# Trial by Trial: A Minibinder for a Solute-Binding Protein Family 3/N-terminal Domain-Containing Protein

The target is a solute-binding protein family 3/N-terminal domain-containing protein.

Target sequence: MGFIRGAKVLVAASLLAMGLTACSKQEQSADANLSSIDRIKKNDVVRIGVFTDKPPFGYLDEKGNNQGFDVEIAKHVAKDLLGDEKKVQFVPTEAANRVEYLKSNKVDIIFANFTITPERKEVVDYAKPYLKVALGIVSPKDHQITDLTQLKDKILLVNKGTTADNFFTKNHPEIKLQKYEQNTETFDALKDGRGAALAHDNLLVLAWAKENPNFKVGIPTLGQHDFIAPAVKKGDTALLDWLNKDMDKLTKEGVMQQAYEKTLKPVYGTDISEKELLVE

Starting binder, the first baseline: GFDWDDLRRNPEALIDRLQGFNATPADRILGQAIYRSLLILRRIADAREEVREARRAGDREALREAREYLRRVQRRLRDHVAKGRRRYLRLLAQ

Predicted complex (target, then binder):
Amino acid sequence: MGFIRGAKVLVAASLLAMGLTACSKQEQSADANLSSIDRIKKNDVVRIGVFTDKPPFGYLDEKGNNQGFDVEIAKHVAKDLLGDEKKVQFVPTEAANRVEYLKSNKVDIIFANFTITPERKEVVDYAKPYLKVALGIVSPKDHQITDLTQLKDKILLVNKGTTADNFFTKNHPEIKLQKYEQNTETFDALKDGRGAALAHDNLLVLAWAKENPNFKVGIPTLGQHDFIAPAVKKGDTALLDWLNKDMDKLTKEGVMQQAYEKTLKPVYGTDISEKELLVE
Amino acid sequence: GFDWDDLRRNPEALIDRLQGFNATPADRILGQAIYRSLLILRRIADAREEVREARRAGDREALREAREYLRRVQRRLRDHVAKGRRRYLRLLAQ
């Protein structure tokens, strides 16, 4: 451990202690009188949490631009709310941070592949869903996992804070999980042999397997199909009501289909139809 | 441009600046590269501990596997840094 790193840790801890005691509550009182929509319009920017390492849904391209299915829809939301799709701050978000970013007002909206679950409904408010999803499991082609019983005494890799993490933690405590904070870390761990398989949203592992031919999705659908929806802070009824109307509008205008054709169709081709993915 | 002194002093604060509303595409690439490097460095630390544990246990097969993993993660860091640097410099030239 370098001396410089030790000093940085001590300074960071001191600043956190001072921040906890000194200042954060006072600065928010004036903005706390505004609805979230009024604050967004006053600031002339909407902050939207997206993935940056989860193609084809949310990622940073070679030119440094946010891209993906979720990002395309979020741009249309920003255009409808503020008149210009450029009036969005895309906030890089990890799966495990989505709830906290809403609670702490770091973001106004999450558009980050956020599957609706009963537990999540207790802590965030979901707008209308736009994508169908299930869990899937990918494994090395020469040691395929096609049945959960094959994971006895094996390590299953998950991205922390995902539906896969929660599902296996709750329903399969007999399966050992190894959890990674970033999506890219989790897939690198699979390639490095750090687990027998990786569980994630089925569409993500299917897209990844197409680019990684030594691996195969042996369980393409685990359990029931669920829905992905945008989310806002629990109790933010004005923004939620507006967003629900906008999601309906965008669906009727064919924006979800346009986003599909731009971002998902090139990846899935004829293997998965838009009727299997999109919510009407 | 990139500031190595800022990285050494407070890499989290530098990442936060590079991801703000006014961040350029080059800033976002640099921020992602730094963030990924910090995560890979954590994996290298874990891999080194696995080597030490295997050595203490006298487990020759585990030691061979732990060393192989460490080399792979170290290579991943070098490749990631080189790629991030090339992308960043390319964007600055535009």
């Amino acid at each position: 451990m370098g001396f410089i790193r030790g000093a940085k840790v001590l300074v960071a801890a001191s600043l956190l202690a001072m921040g906890l005691t000194a200042c954060s509550k006072q600065e928010q009182s004036a903005d706390a009188n505004l609805s979230s929509i009024d604050r967004i319009k006053k600031n002339d920017v909407v902050r939207i949490g997206v993935f940056t390492d989860k193609p084809p849904f949310g990622y940073l391209d070679e030119k440094g631009n946010n891209q993906g299915f979720d990002v395309e829809i979020a741009k249309h939301v920003a255009k409808d709310l503020l008149g210009d799709e450029k009036k969005v701050q895309f906030v890089p978000t990890e799966a495990a941070n989505r709830v906290e970013y809403l609670k702490s007002n770091k973001v106004d909206i999450i558009f980050a592949n956020f599957t609706i679950t009963p537990e999540r409904k207790e802590v965030v408010d979901y707008a209308k869903p736009y994508l169908k999803v299930a869990l899937g499991i990918v494994s090395p082609k020469d040691h395929q996992i096609t049945d959960l019983t094959q994971l006895k005494d094996k390590i299953l890799l998950v991205n922390k804070g995902t539906t896969a993490d929660n599902f296996f933690t709750k329903n399969h405590p007999e399966i050992k999980l190894q959890k990674y904070e970033q999506n890219t870390e989790t897939f690198d761990a699979l390639k490095d042999g750090r687990g027998a398989a990786l569980a994630h949203d089925n569409l993500l592992v299917l897209a990844w397997a197409k680019e990684n031919p030594n691996f195969k999705v042996g369980i393409p659908t685990l359990g029931q199909h669920d829905f992905i929806a945008p989310a806002v802070k629990k109790g933010d009824t004005a923004l939620l009501d507006w967003l629900n109307k906008d999601m309906d509008k965008l669906t009727k205008e064919g924006v979800m289909q346009q986003a599909y054709e731009k971002t998902l169709k090139p990846v899935y081709g004829t293997d998965i139809s838009e009727k299997e993915l999109l919510v009407e | 441009g990139f500031d190595w002194d800022d990285l050494r002093r407070n890499p989290e604060a530098l990442i936060d600046r590079l991801q703000g509303f006014n961040a350029t595409p080059a800033d976002r690439i640099l921020g992602q590269a730094i963030y990924r490097s910090l995560l890979i460095l954590r994996r290298i630390a874990d891999a080194r501990e696995e080597v030490r544990e295997a050595r203490r246990a006298g487990d020759r097969e585990a030691l061979r596997e732990a060393r192989e993993y460490l080399r792979r993660v170290q290579r991943r860091l070098r490749d990631h840094v080189a790629k991030g640097r090339r992308r960043y410099l390319r964007l600055l030239a535009q």

The structures here are computed, and so is every effect on binding, which comes from a model's scoring of the predicted interface; nothing was measured.

## Trial 1: L7Y + G20Y + R28H

What happens when two tyrosines and a histidine enter the binder together? L7 has no steady contact with the target, and G20 only comes near target Q89. R28, on helix 3, lies against target L60 and its side chain hydrogen-bonds to the backbone of G64.

Prediction: affinity is essentially unchanged, so the baseline stays. H28 keeps L60 and adds target P92, but loses the G64 hydrogen bond. Y7 makes no steady contact and Y20 only loose ones. The pose shifts, and binder F21 loses V45 and Q89. Histidine's flat ring probably suits the nonpolar neighbors, offsetting some of what arginine gave.

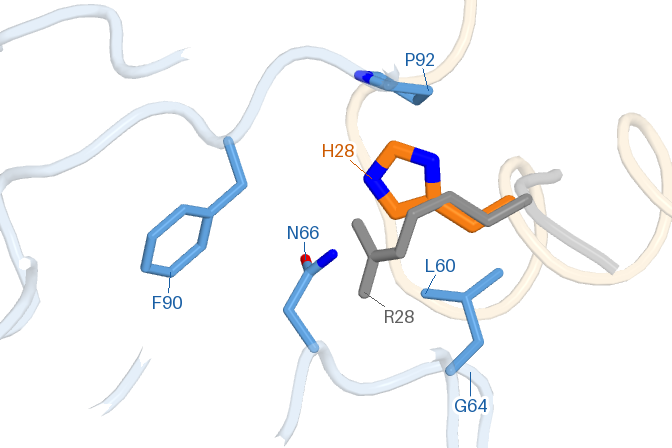
Close-up of R28H, with the old side chain in gray, the new one in orange and target residues L60, G64, N66, F90 and P92 in blue. Dashes in these pictures mark polar contacts in a single prediction; the text goes by what most predictions agree on, which may be fewer bonds.

## Trial 2: Q19E + R28A + Y69R

Can the binder accept a new acid, a lost arginine and a new arginine at once? Q19 rests on target P92, R28 holds L60 and G64, and Y69 on helix 4 lies against target D192 and R194.

Prediction: binding is weakened greatly, and the baseline stays. The model settles on no reliable placement for this variant, so there are no new contacts to interpret. R69 would bring positive charge toward target R194, a possible problem, but the three substitutions cannot be separated.

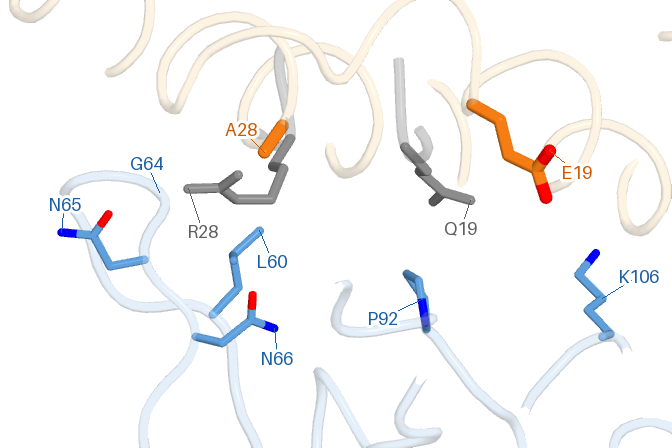
Close-up of Q19E and R28A, with target residues L60, G64, N65, N66, P92 and K106.

## Trial 3: P25D

Does an acid work at the start of helix 3? P25 is a compact, nonpolar residue resting against target G64.

Prediction: the effect is negative, and the baseline stays. D25 merely comes near target N65. The pose shifts: F21 loses V45 and Q89, and R28 loses L60, while binder F2, R17 and L18 gain contacts with target L15 or M18. A charged side chain is probably a poor substitute for proline's nonpolar contact here.

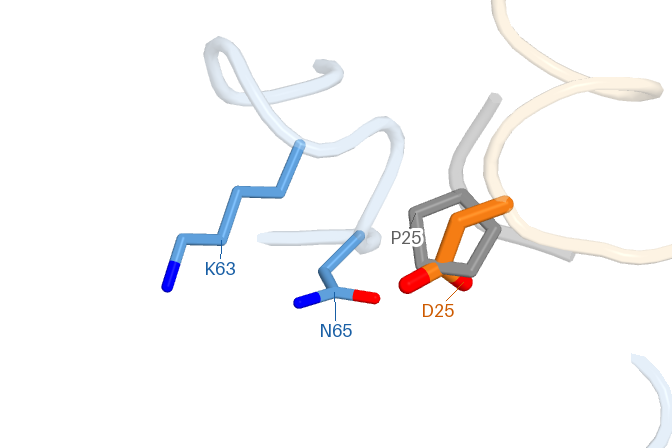
Close-up of P25D, with target residues K63 and N65.

## Trial 4: R42Y + R76H

Can aromatic rings replace two arginines that face acids? R42 forms a salt bridge with target E181. R76, on helix 4, pairs with both D188 and D192.

Prediction: this variant comes out far behind, and the baseline stays. Y42 now lies against target K8, and H76 only approaches D192. Elsewhere, F21 loses Q89 and Y35 loses its hydrogen bond to E94. The likely reason is lost positive charge opposite target acids, though the pair does not show which arginine matters more.

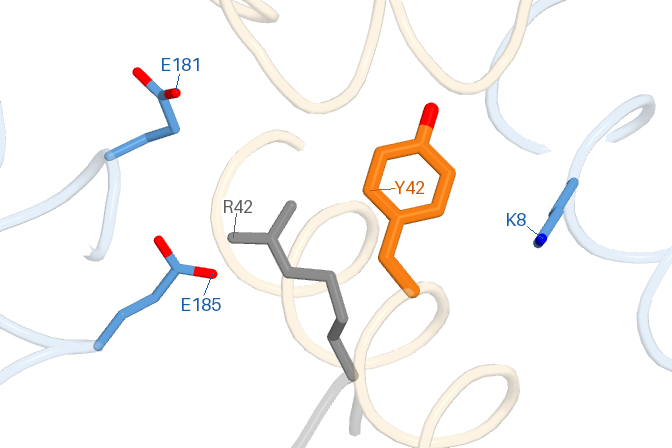
Close-up of R42Y, with target residues K8, E181 and E185.

## Trial 5: D6R + F21N + R36H

How much does the binder depend on F21, a loop residue set against target V45, V88 and Q89? D6, which has no steady contact, and R36, which lies along target Q182, change with it.

Prediction: affinity holds level, and the baseline stays. N21 keeps only Q89, H36 sits loosely near target D53 and T184, and R6 finds no steady partner. The R42 salt bridge to E181 also disappears. These contacts look poorer, so they do not explain why the prediction holds.

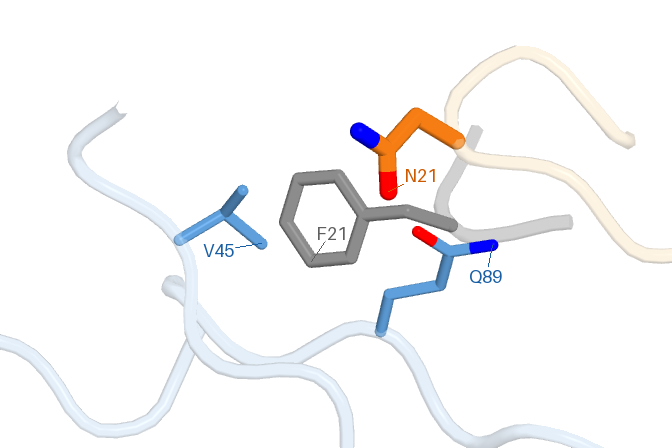
Close-up of F21N, with target residues V45 and Q89.

## Trial 6: F21H

What if F21 alone changes, to a more polar ring? The phenylalanine still faces target V45, V88 and Q89 in the baseline.

Prediction: no real change in affinity, and the baseline stays. H21 keeps Q89 but gives up both valines. As the pose shifts, Y35 hydrogen-bonds to target Q182, the R87 side chain to the backbone of D61, and R90 forms a salt bridge with E62. These polar gains may balance the lost nonpolar contact.

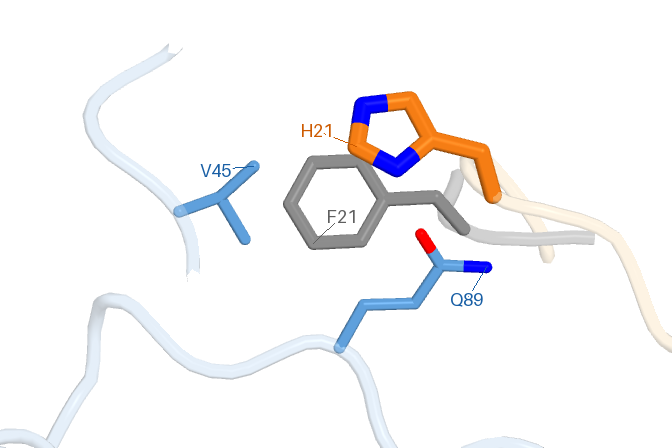
Close-up of F21H, with target residues V45 and Q89.

## Trial 7: Q19E + Q32E + R36A

Can two glutamines become acids while an arginine is trimmed away? Q19 rests on target P92. The Q32 side chain hydrogen-bonds to the backbone of T52 and lies against L60. R36 covers Q182.

Prediction: affinity falls sharply, and the baseline stays. Again the model finds no dependable placement, so the loss cannot be traced to particular contacts. The trio makes the binder more negative, which may be unhelpful against a target surface rich in acids.

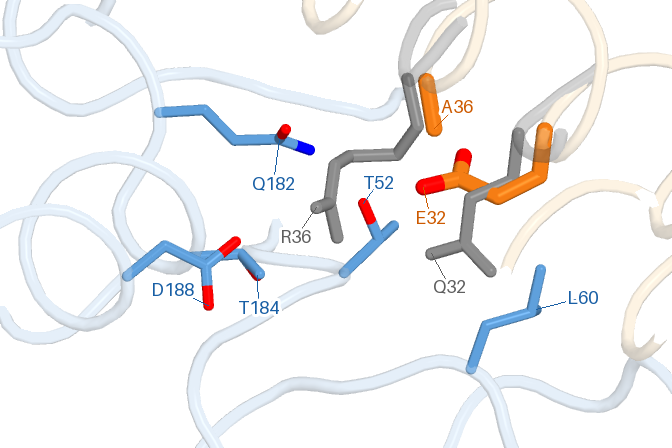
Close-up of Q32E and R36A, with target residues T52, L60, Q182, T184 and D188.

## Trial 8: Y35R + L91V

Would a positive charge serve better than an aromatic ring at position 35? Y35 hydrogen-bonds to target E94 and touches Q182. L91, near the end of helix 4, rests on target K63 and becomes a smaller valine.

Prediction: binding is strengthened, and both substitutions join the baseline. R35 lies against target P92, and V91 keeps K63. F21 loses V45 and Q89, and R42 loses E181, while Q19 reaches target Y101 and the N22 side chain hydrogen-bonds to the backbone of F90. Arginine's charge may suit the acidic surroundings, but the contacts do not settle the cause.

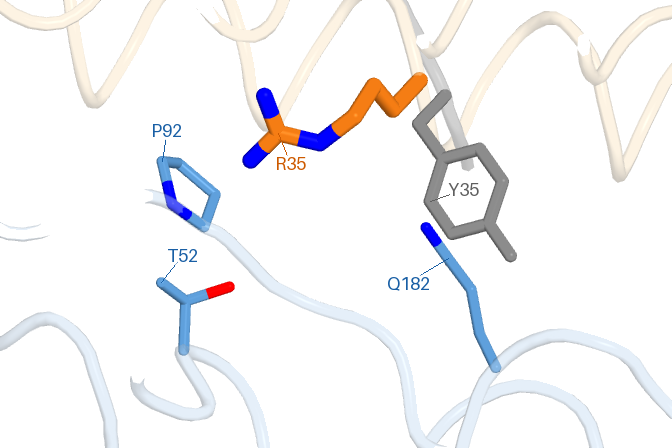
Close-up of Y35R, with target residues T52, P92 and Q182.

## Trial 9: G31A

Can a residue that does not touch the target matter? G31 sits within helix 3 and has no steady contact.

Prediction: the variant comes out ahead, and A31 joins the baseline. A31 has no steady contact either, but the pose shifts. F21 regains target V45 and Q89, and W4 settles on L15; Q19 gives up Y101, and N22 gives up F90. Alanine favors helices more than glycine does, so a steadier helix 3 is a plausible reason.

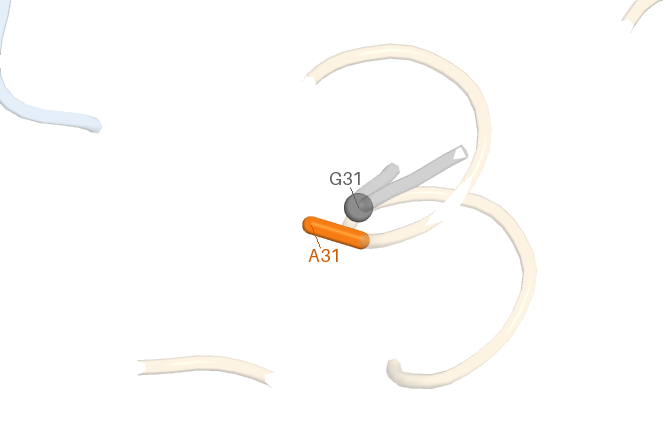
Close-up of G31A, with no target residue near enough to be drawn.

## Trial 10: L14A + P25N + I34H

What follows from shrinking one nonpolar residue and making two others polar? L14 lies against target L15 and M18, P25 against G64, and I34 only comes near S14.

Prediction: affinity decreases, and the baseline stays. N25 makes new hydrogen bonds, from its side chain to the backbone of target K63 and to N65, and still touches G64. A14 and H34 have no steady contact. W4 loses L15, R28 loses L60 and Y88 loses A17. The new polar contacts apparently do not repay the lost nonpolar ones.

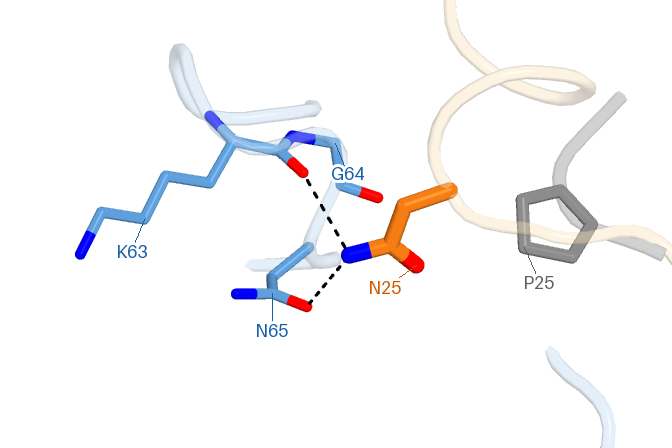
Close-up of P25N, with target residues K63, G64 and N65.

## Trial 11: R48M + E50D

Is a shorter acid as good at position 50? E50 forms a salt bridge with target R194. R48, which has no steady contact, becomes methionine.

Prediction: binding is weakened, and the baseline stays. D50 keeps the salt bridge and M48 touches nothing steadily, so the direct contacts do not explain the loss. The pose does shift: F21 trades V45 and Q89 for M18, and W4 trades L15 for K8.

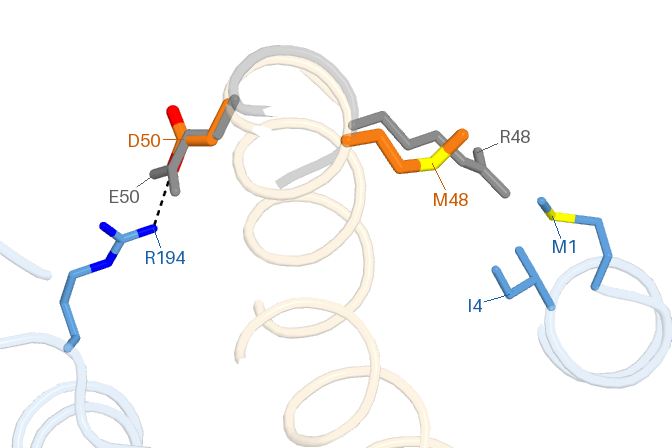
Close-up of E50D and R48M, with target residues M1, I4 and R194.

## Trial 12: L14M + R36S + R76Y

Can tyrosine do the work of R76, which pairs with target D188 and D192? L14, on target L15 and M18, and R36, loosely placed near T52, D53, Q182 and T184, change too.

Prediction: the effect is strongly negative, and the baseline stays. Y76 touches E185 and hydrogen-bonds to D188, and S36 hydrogen-bonds to Q182 through both backbone and side chain. M14 only nears L15. Y69 and R72 both lose D192. Tyrosine can hydrogen-bond but lacks arginine's positive charge, which probably contributes.

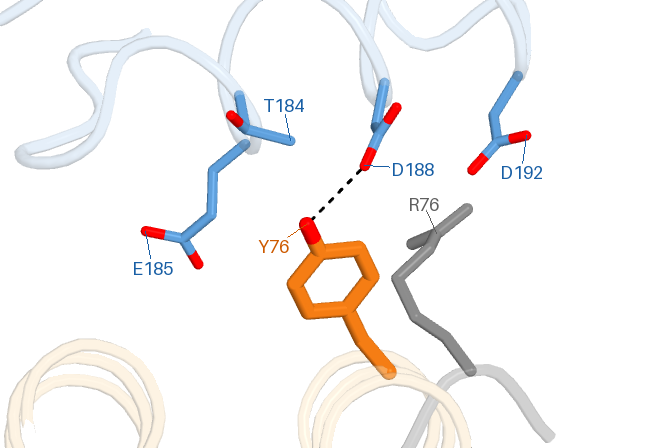
Close-up of R76Y, with target residues T184, E185, D188 and D192.

## Trial 13: I29L + R36Y + L39A

Can an aromatic ring use the space around position 36 better than arginine? R36 is loosely placed, I29 rests on target G64, and L39 lies against Q182.

Prediction: affinity rises, and all three substitutions join the baseline. Y36 lies against target T184 and E185 and hydrogen-bonds to D188. L29 keeps G64, A39 stays only loosely near Q182 and E185, and the R35 backbone hydrogen-bonds to Q182. R42 loses E181. Tyrosine's ring and polar group probably help, though the trio was not separated.

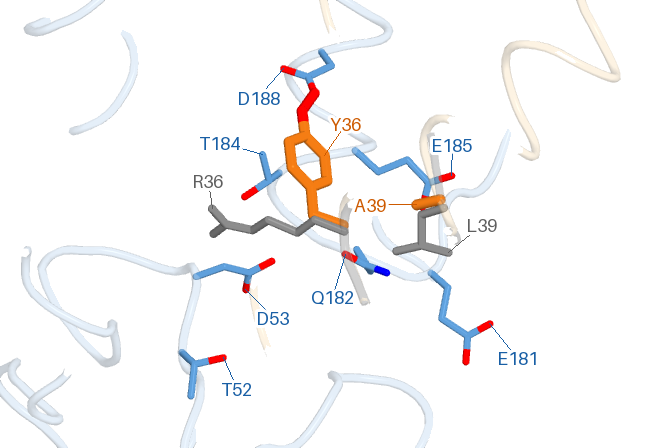
Close-up of R36Y and L39A, with target residues T52, D53, E181, Q182, T184, E185 and D188.

## Trial 14: E12Q

Does removing a negative charge from helix 2 help? E12 has no steady contact with the target.

Prediction: affinity stays about the same, and so does the baseline. Q12 also touches nothing steadily, which fits the flat result.

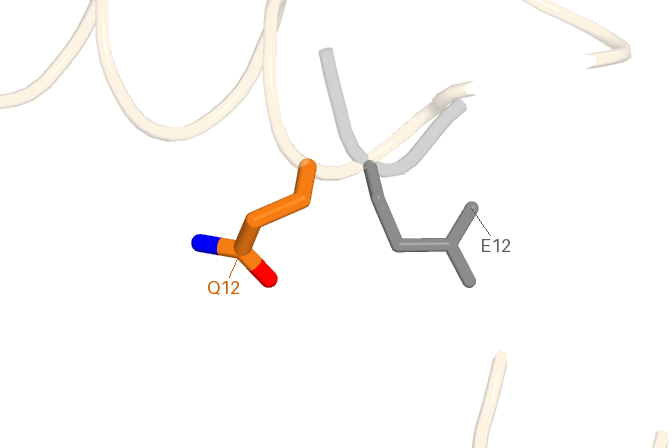
Close-up of E12Q, with no target residue near enough to be drawn.

## Trial 15: L14V + L29I

Do branched side chains suit positions 14 and 29? L14 lies against target M18, and L29 against G64.

Prediction: neither gain nor loss of note, and the baseline stays. I29 keeps G64, while the smaller V14 loses M18. Binder L41 picks up target F3, which may compensate.

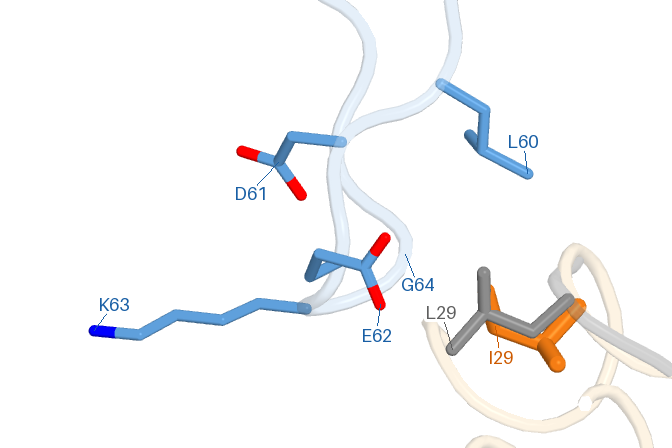
Close-up of L29I, with target residues L60, D61, E62, K63 and G64.

## The Final Design

The last baseline is the overall best. It carries I29L + G31A + Y35R + R36Y + L39A + L91V, and its predicted affinity is far above the starting binder's, with a confidently modelled interface.

Final binder: GFDWDDLRRNPEALIDRLQGFNATPADRLLAQAIRYSLAILRRIADAREEVREARRAGDREALREAREYLRRVQRRLRDHVAKGRRRYLRVLAQ

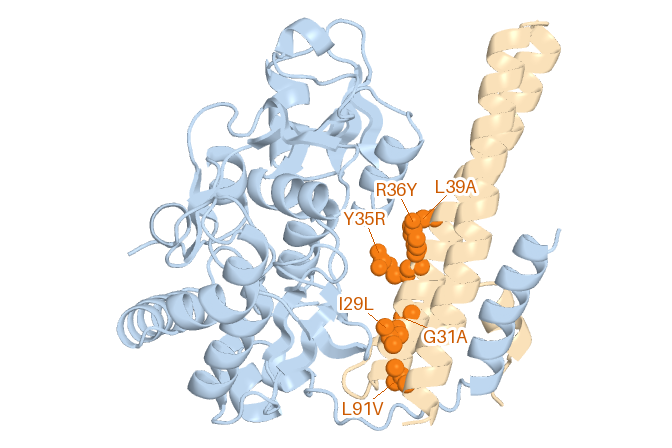
The whole final complex, with the target in pale blue, the binder in pale orange and the side chains that differ from the start as orange spheres.

## What This Target Wants from a Binder

The predictions favor positive side chains facing the target's acids. In the final model, R43 pairs with E185, R72 with D192, R76 with D188 and D192, R87 with E62, and R35 with E94. Both trials replacing R76 fare far worse, though never with that change alone. R42 looks dispensable: its salt bridge is absent from the best design. The charge pattern reverses at target R194, where binder E50 supplies an acid.

Around target G64, the predictions favor a compact nonpolar residue at 25; aspartate alone is worse there, and asparagine is worse in company. Leucine or isoleucine appears workable at 29. Arginine at 28 bridges L60, G64 and N65, and Q32 serves T52 and L60. Position 36 seems to suit tyrosine, and position 21 tolerates more than its contacts suggest.

Leucine at 14 gives nonpolar contact with M18, but its replacements were tested only in combinations. It seems wise to avoid acids at 19, 25 and 32, with less certainty at 19 and 32, and to look beyond direct contacts: G31A suggests that the binder's own helix matters too.